# Designing a minibinder for a Spirochaetales acyl-CoA thioesterase

The surface this binder covers has two parts: an exposed β-strand edge, offering backbone hydrogen bonds, and a neighbouring helix lined with small and hydrophobic side chains. It belongs to an acyl-CoA thioesterase from Spirochaetales, and the binder is a 73-residue miniprotein.

Target sequence: MDNYNLVRPEHLNHHGTLFGGQLLSWVDECAWMAATRDFPKYSFVTRAMDKIEFKHAVQNGSILKFHSKKFRVGSSSVTYLVEVYEDNRSLNKEILAFSTTVTFVSVDVDGSKIAIEF

Starting binder: GRVKEYYIYDDDGRRYLVYLIYETDDDGRRYVTILVIDPNGRYVKVRINLSNEPLSEDELRRIARMIVFKLFR

Predicted complex (target, then binder):
Amino acid sequence: MDNYNLVRPEHLNHHGTLFGGQLLSWVDECAWMAATRDFPKYSFVTRAMDKIEFKHAVQNGSILKFHSKKFRVGSSSVTYLVEVYEDNRSLNKEILAFSTTVTFVSVDVDGSKIAIEF
Amino acid sequence: GRVKEYYIYDDDGRRYLVYLIYETDDDGRRYVTILVIDPNGRYVKVRINLSNEPLSEDELRRIARMIVFKLFR
């Protein structure tokens, strides 16, 4: 599943590059949408992000593509791989800027774990 | 490894326990784990490879605030 975001001035850290927290927030949202579409009968909460790799700083005005794909399915959890590509005009191609896994736990209305049934 | 421990309070006064856990593996690769735990024991764990692009502690603390205010909602 692909999603897109534009880096704007309000998204920057004090060094003038994309704040890592903003990027992680978008990553969580994109992975959550993919999980919800793949498992529409379940509710998910974020448990972990692991294997986080900041490949390079992202500049103001960059177009980011968030590519989310199912990586693992557990008994009450799902893990998505999210890769974030920055459009590089100098090379006329997309450059991998960031990657992580995002793990969600399936929960009921009370927040208790629910098994995922296929 | 090195561990820093502190608290974040949300708008309702709930206290979140935060750990910043710094590790170096046998190959010299550096990692940090941001572990955020709410009053009920629910947690979010974010592990970052710092070897390619180091993050300052200030940036890590801002990420911990994002976890509290956006991921625990």
């Amino acid at each position: 599943m692909d999603n897109y975001n534009l880096v704007r001035p309000e998204h920057l850290n004090h060094h003038g590059t994309l704040f890592g927290g903003q990027l992680l927030s978008w990553v969580d949202e994109c992975a959550w949408m993919a999980a919800t579409r793949d498992f529409p009968k379940y509710s998910f909460v974020t448990r972990a992000m692991d294997k986080i790799e900041f490949k390079h700083a992202v500049q103001n005005g960059s177009i980011l593509k968030f590519h989310s794909k199912k990586f693992r399915v557990g008994s009450s959890s799902v893990t998505y791989l999210v890769e974030v590509y920055e459009d590089n005009r100098s090379l006329n191609k997309e450059i991998l800027a960031f990657s992580t896994t995002v793990t969600f736990v399936s929960v009921d209305v009370d927040g208790s774990k629910i098994a995922i049934e296929f | 490894g090195r561990v820093k421990e502190y608290y974040i309070y949300d708008d309702d006064g709930r206290r979140y326990l935060v750990y910043l856990i710094y590790e170096t593996d046998d190959d010299g690769r550096r990692y940090v784990t941001i572990l955020v735990i709410d009053p009920n024991g629910r947690y979010v764990k974010v592990r970052i490879n710092l070897s390619n692009e180091p993050l300052s502690e200030d940036e890590l603390r801002r990420i911990a605030r994002m976890i509290v205010f956006k991921l625990f909602r």

The binder's fourth strand pairs with the target's backbone at R47, M49 and I52. The loop that follows passes the target's E53 and F54, and the binder's helix lies across the target's F19, L24, S25 and D28.

All structures here are computed, and every effect on binding comes from calculation rather than experiment. Each design changes the binder and is compared with the incumbent, the best design so far.

## 1. What does L to I at position 71 do?

Prediction: affinity is far lower, and the starting design remains the incumbent.

The binder's L71, in the helix, rests against the target's D28 and T46. With isoleucine, the model finds no reliable arrangement for the complex. Branching next to the backbone suits a helix less well and may fit poorly here, but that is an inference.

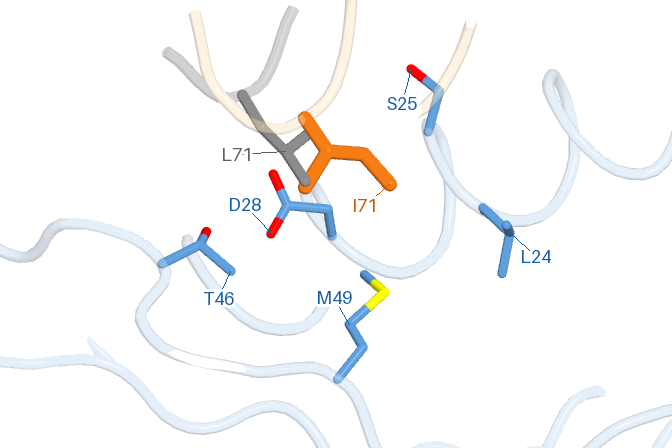
L to I at position 71 near the target's D28 and T46, with the old side chain gray, the new one orange and target residues blue. These views use one predicted model apiece and draw its polar contacts as dashes; a bond that most other predictions lack is treated as absent in the text.

## 2. How does I to R at position 48 fare?

Prediction: the effect is strongly negative, so I48 stays.

This binder strand residue nestles against the target's I52 and F54. The arginine version cannot be placed with confidence, plausibly because it brings a charge into a hydrophobic patch.

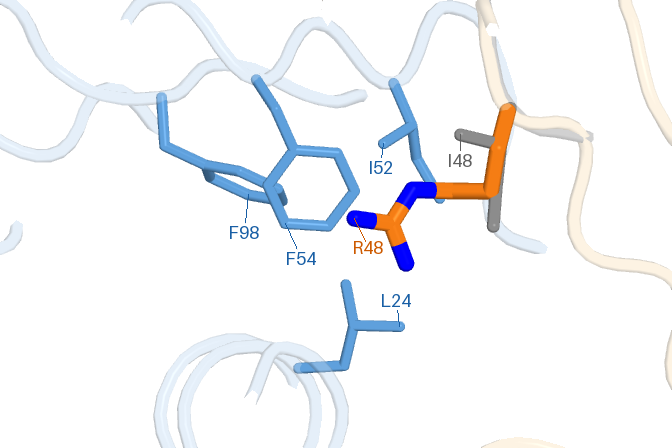
I to R at position 48, laid onto the earlier pose, by the target's I52 and F54.

## 3. What follows from E to K at position 59?

Prediction: affinity falls steeply, and the change is dropped.

In the binder's helix, E59 only grazes the target's N13 and F19, yet lysine leaves the binding mode uncertain. Such faint contacts do not explain the result.

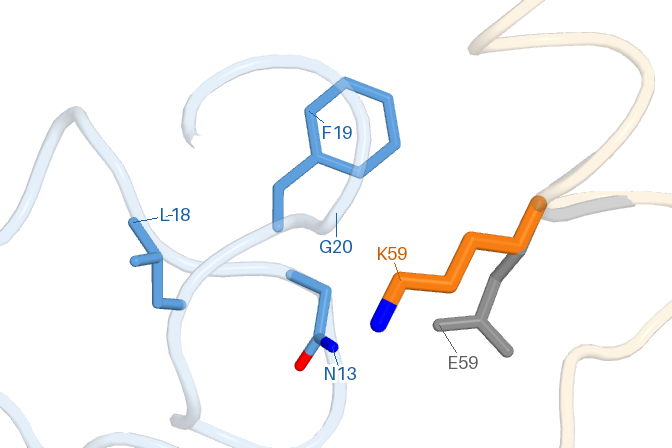
E to K at position 59, overlaid on the earlier pose, near the target's N13 and F19.

## 4. What about V to I at position 46 with E to L at position 53?

Prediction: affinity is far higher, and this design becomes the incumbent.

On the binder's strand, V46 touches the target's M49, while the longer isoleucine also reaches I52. In the loop, the binder's E53 meets only the target's F54, whereas leucine adds H56 and A57. Both changes probably bury more nonpolar surface, though their shares of the gain cannot be separated.

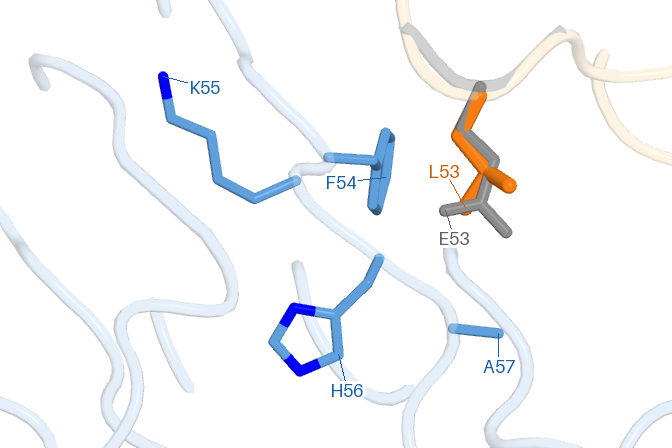
E to L at position 53 beside the target's F54, H56 and A57.

## 5. Where do Y to H at position 43 and L to M at position 53 lead?

Prediction: the effect is sharply negative, and neither change is kept.

The binder's strand residue Y43 lies along the target's R47, with a hydrogen bond involving the backbone; histidine also touches and bonds to R47. Methionine keeps the target's F54 but trades H56 and A57 for F98. Meanwhile, binder residues 46 to 48 lose their hold on the target's I52, suggesting a loosened strand. Either change could be responsible.

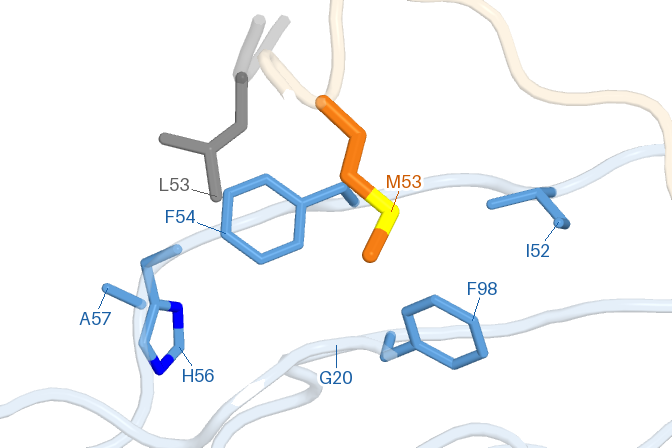
L to M at position 53 among the target's F54, H56, A57 and F98.

## 6. What happens with V to N at position 44?

Prediction: affinity is much lower, so the incumbent stands.

The binder's V44 just brushes the target's T46 and R47. Asparagine yields no dependable model of the complex. It favors strands less than valine does and may unsettle the pairing edge.

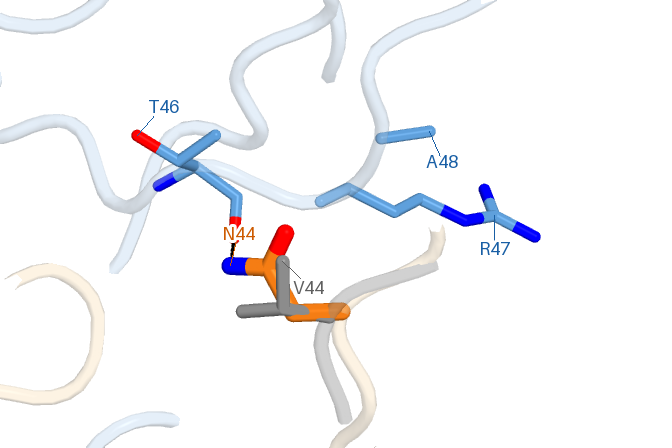
V to N at position 44 near the target's T46 and R47.

## 7. And V to W at position 44?

Prediction: the effect is heavily negative, and valine stays.

Tryptophan makes fuller contact than valine, pressing against the target's T46 and M49. However, the binder's R42 leaves the target's V45, its M66 leaves S25, and its L71 shifts from D28 to S25. The bulky ring seems to gain local contact by displacing its neighbours.

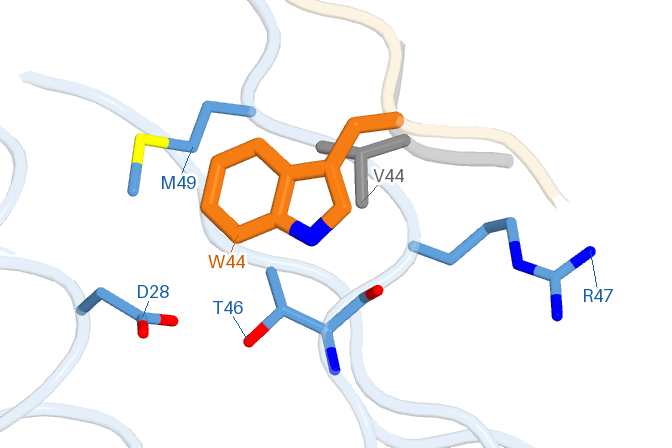
V to W at position 44 beside the target's T46 and M49.

## 8. What does N to Y at position 49 bring?

Prediction: affinity is about the same, and the incumbent holds.

The binder's strand residue N49 bonds to the target's I52 backbone and to E53. Tyrosine keeps the backbone bond but lies against the target's K51 and E53 without bonding to the latter. The binder's R29 gains a salt bridge to that E53, while its I46 and I63 lose the target's I52 and L24, respectively. Gains and losses appear to cancel.

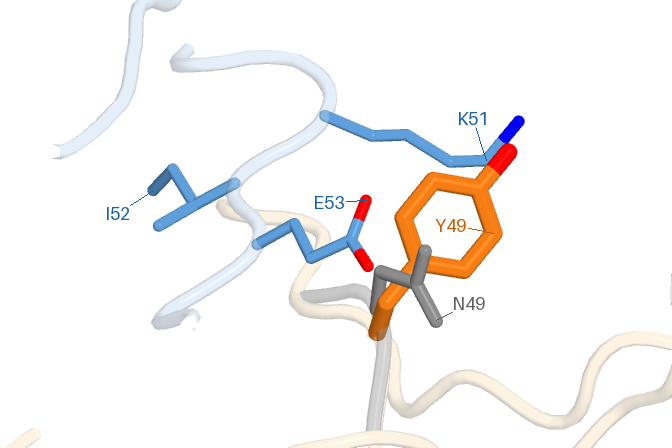
N to Y at position 49 alongside the target's K51, I52 and E53.

## 9. How do Y to R at position 43 and I to S at position 63 fare?

Prediction: affinity drops a long way, and both are discarded.

Unlike tyrosine, the new arginine hardly meets the target's R47, whose charge it shares. In the binder's helix, I63 covers the target's F19 and L24, but serine only skims F19, G20 and G21. Charge repulsion and lost hydrophobic contact are both plausible causes.

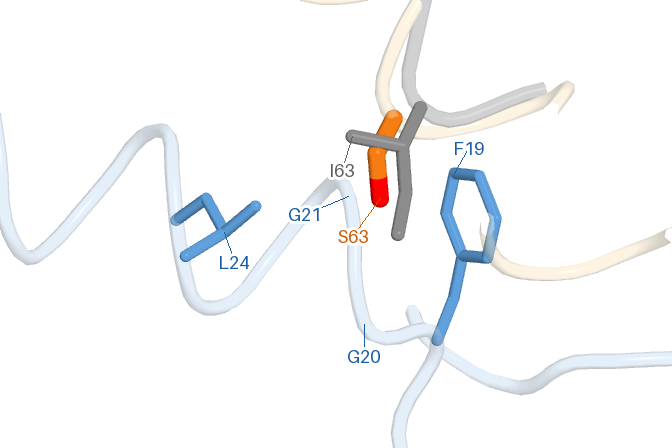
I to S at position 63 facing the target's F19, G20, G21 and L24.

## 10. What comes of L to S at position 71?

Prediction: the effect is roughly neutral, so leucine stays.

The binder gives up leucine's contact with the target's D28, and serine forms a backbone-mediated hydrogen bond with S25. Other contacts rearrange, with the binder's R42 moving from the target's V45 to D110 and G111. These new interactions may offset the losses.

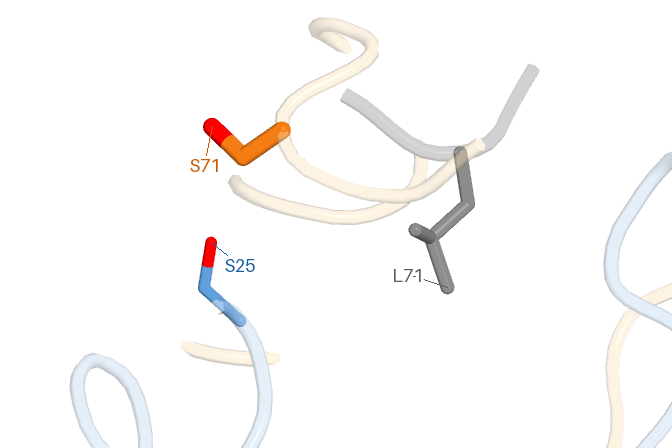
L to S at position 71 by the target's S25, with the old binder laid onto the new pose.

## 11. What does Y to D at position 43 do?

Prediction: affinity is essentially unchanged, as is the incumbent.

Aspartate replaces tyrosine's packing and hydrogen bond with a salt bridge to the target's R47. The binder's R42 also bonds to the target's T46 backbone, while its M66 loses G21. An opposite charge appears to serve R47 about as well as a ring.

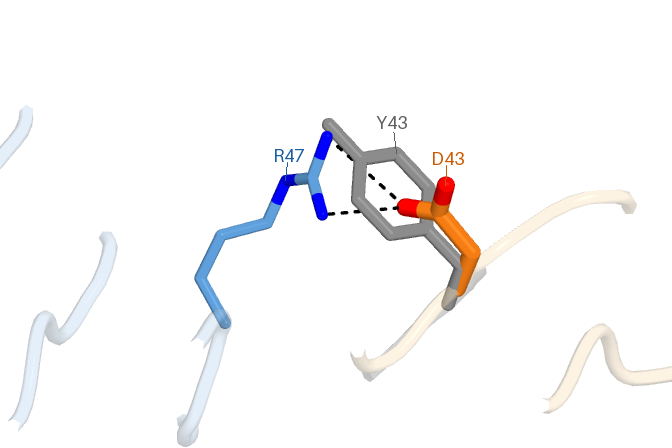
Y to D at position 43 next to the target's R47.

## 12. What about L to F at position 53 with I to P at position 63?

Prediction: the effect is strongly negative, and the pair is set aside.

Phenylalanine keeps the target's F54 but loses H56 and A57. Proline makes only glancing contact with the F19 and L24 patch that isoleucine covers, and it may distort the binder's helix. A backbone bond to the target's I52 also disappears. The two changes cannot be judged separately.

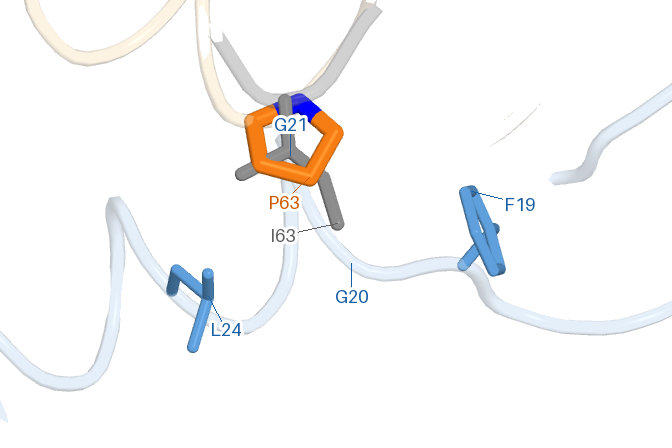
I to P at position 63 opposite the target's F19, G20, G21 and L24.

## 13. What follows from Y to V at position 31 and I to L at position 46?

Prediction: affinity is far lower, and the incumbent stays.

The binder's Y31, on its third strand, leans on the target's K51, and its I46 spans the target's M49 and I52. Changing both leaves no trustworthy placement. Valine's shorter reach or leucine's weaker strand preference could be the cause.

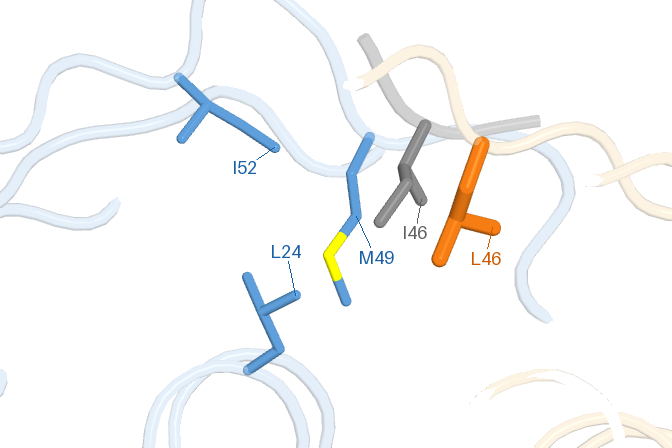
I to L at position 46 near the target's L24, M49 and I52.

## 14. How does L to Y at position 71 fare?

Prediction: a large negative effect keeps leucine in place.

Leucine sits against the target's D28, whereas tyrosine gives no convincing complex. Since serine is tolerated and isoleucine is not, shape may matter more here than hydrophobicity, with the ring too bulky to fit.

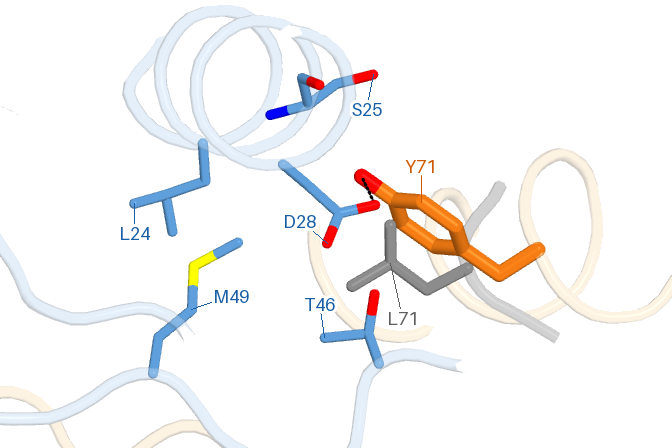
L to Y at position 71 near the target's S25, D28 and T46.

## 15. Where do E to S at position 59 and L to G at position 71 lead?

Prediction: affinity is much lower, and neither change survives.

Serine, like glutamate, scarcely reaches the target's F19. Glycine loses the target's D28 and finds no lasting partner, while the binder's M66 lets go of the target's L24. Glycine may weaken the helix, but the change at 59 could also contribute.

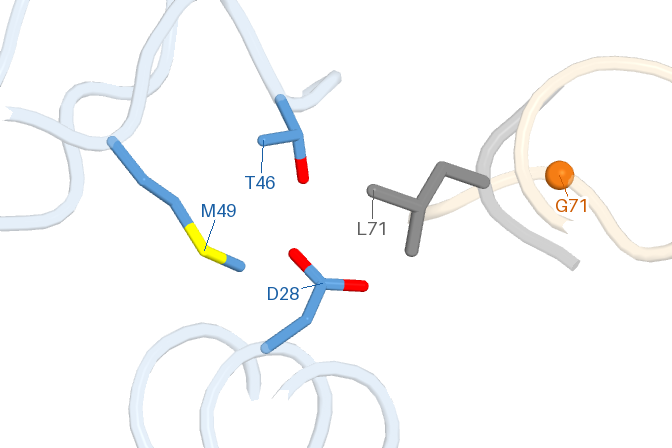
L to G at position 71 near the target's D28, T46 and M49.

## 16. What happens with L to Y at position 53?

Prediction: the effect is about neutral, so L53 remains.

Tyrosine meets the same target residues as leucine: F54, H56 and A57. This loop site evidently has room for a ring, with no clear reward for the extra size.

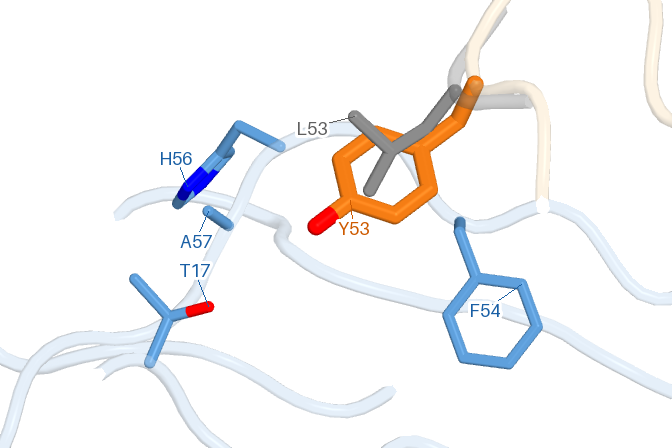
L to Y at position 53 against the target's F54, H56 and A57.

## 17. What do R to F at position 42 and L to M at position 53 do?

Prediction: affinity declines sharply, and both are dropped.

On the binder's strand, phenylalanine touches the target's V45 just as arginine does. Methionine keeps the target's F54 but turns from H56 and A57 toward G20 and F98, and the binder's R47 and I48 lose the target's I52. The echo of design 5 casts suspicion on methionine, though it is never tested alone.

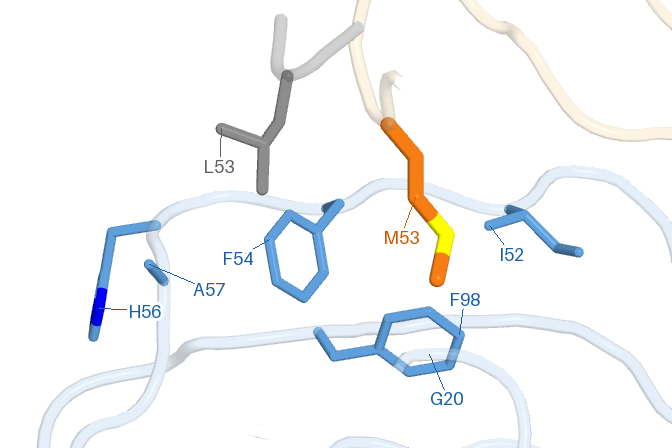
L to M at position 53 among the target's G20, I52, F54 and F98.

## 18. What does V to I at position 44 bring?

Prediction: affinity is higher, making this the new incumbent.

Isoleucine turns valine's faint touch into firm contact with the target's T46. It keeps the strand-friendly branching that asparagine lacks and adds reach without tryptophan's bulk, which could explain all three results.

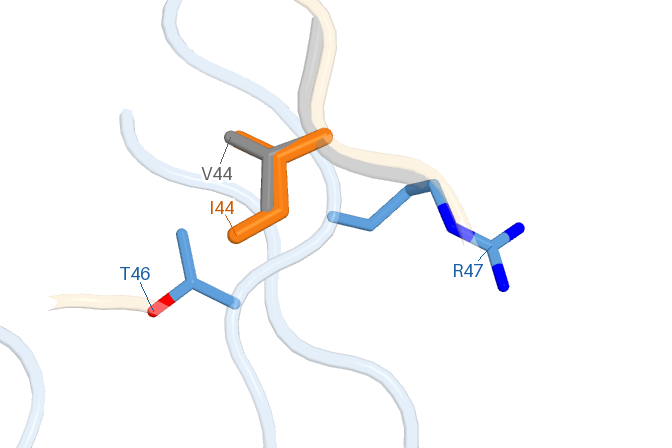
V to I at position 44 beside the target's T46 and R47.

## 19. What comes of K to R at position 45?

Prediction: affinity is about level, and lysine stays.

Both binder residues pair with the target's backbone at R47 and M49. Arginine adds a salt bridge to the target's D50, perhaps worth little because the binder's R47 already makes one.

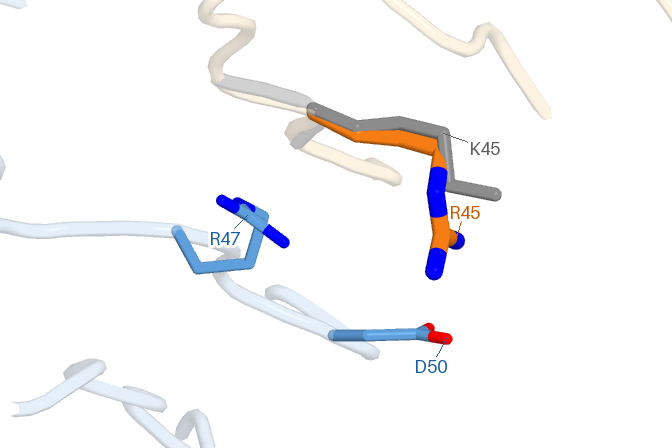
K to R at position 45 near the target's R47 and D50.

## The resulting design

Design 18 is the best overall, with a confidently modelled interface and predicted affinity far above the start. It carries V to I at positions 44 and 46, and E to L at position 53.

Final binder: GRVKEYYIYDDDGRRYLVYLIYETDDDGRRYVTILVIDPNGRYIKIRINLSNLPLSEDELRRIARMIVFKLFR

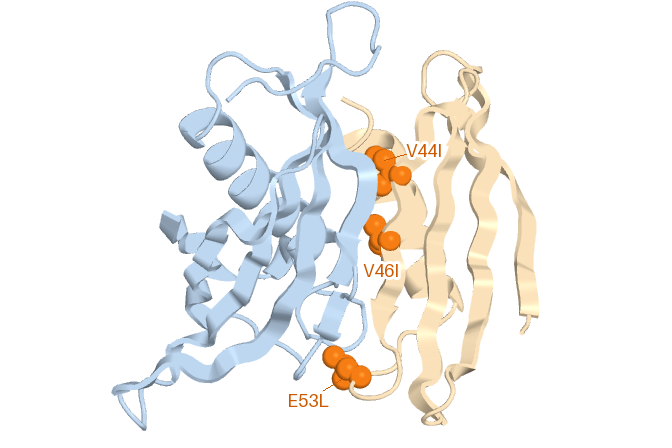
The whole final complex, with the target pale blue, the binder pale orange and the changed side chains as orange spheres.

## What this target wants

The predictions favor a strand that pairs through binder positions 45, 47 and 49 with the target's R47, M49 and I52. Along it, they favor isoleucine at 44 against the target's T46, at 46 against M49 and I52, and at 48 against I52 and F54. Binder position 43 accepts tyrosine or aspartate opposite the target's R47, and position 53 suits leucine or tyrosine against F54, H56 and A57.

In the binder's helix, the favored design keeps I63 and M66 over the target's stretch from F19 to S25. Position 71 takes leucine or serine, and the binder's terminal R73 meets the target's D28 and W32.

The predictions argue against asparagine or tryptophan at binder position 44, arginine at 48, lysine at 59, and isoleucine or tyrosine at 71. Methionine at 53 and serine or proline at 63 also look risky, though they appear only in paired changes. Overall, the models favor modest hydrophobic additions that leave the strand pairing intact.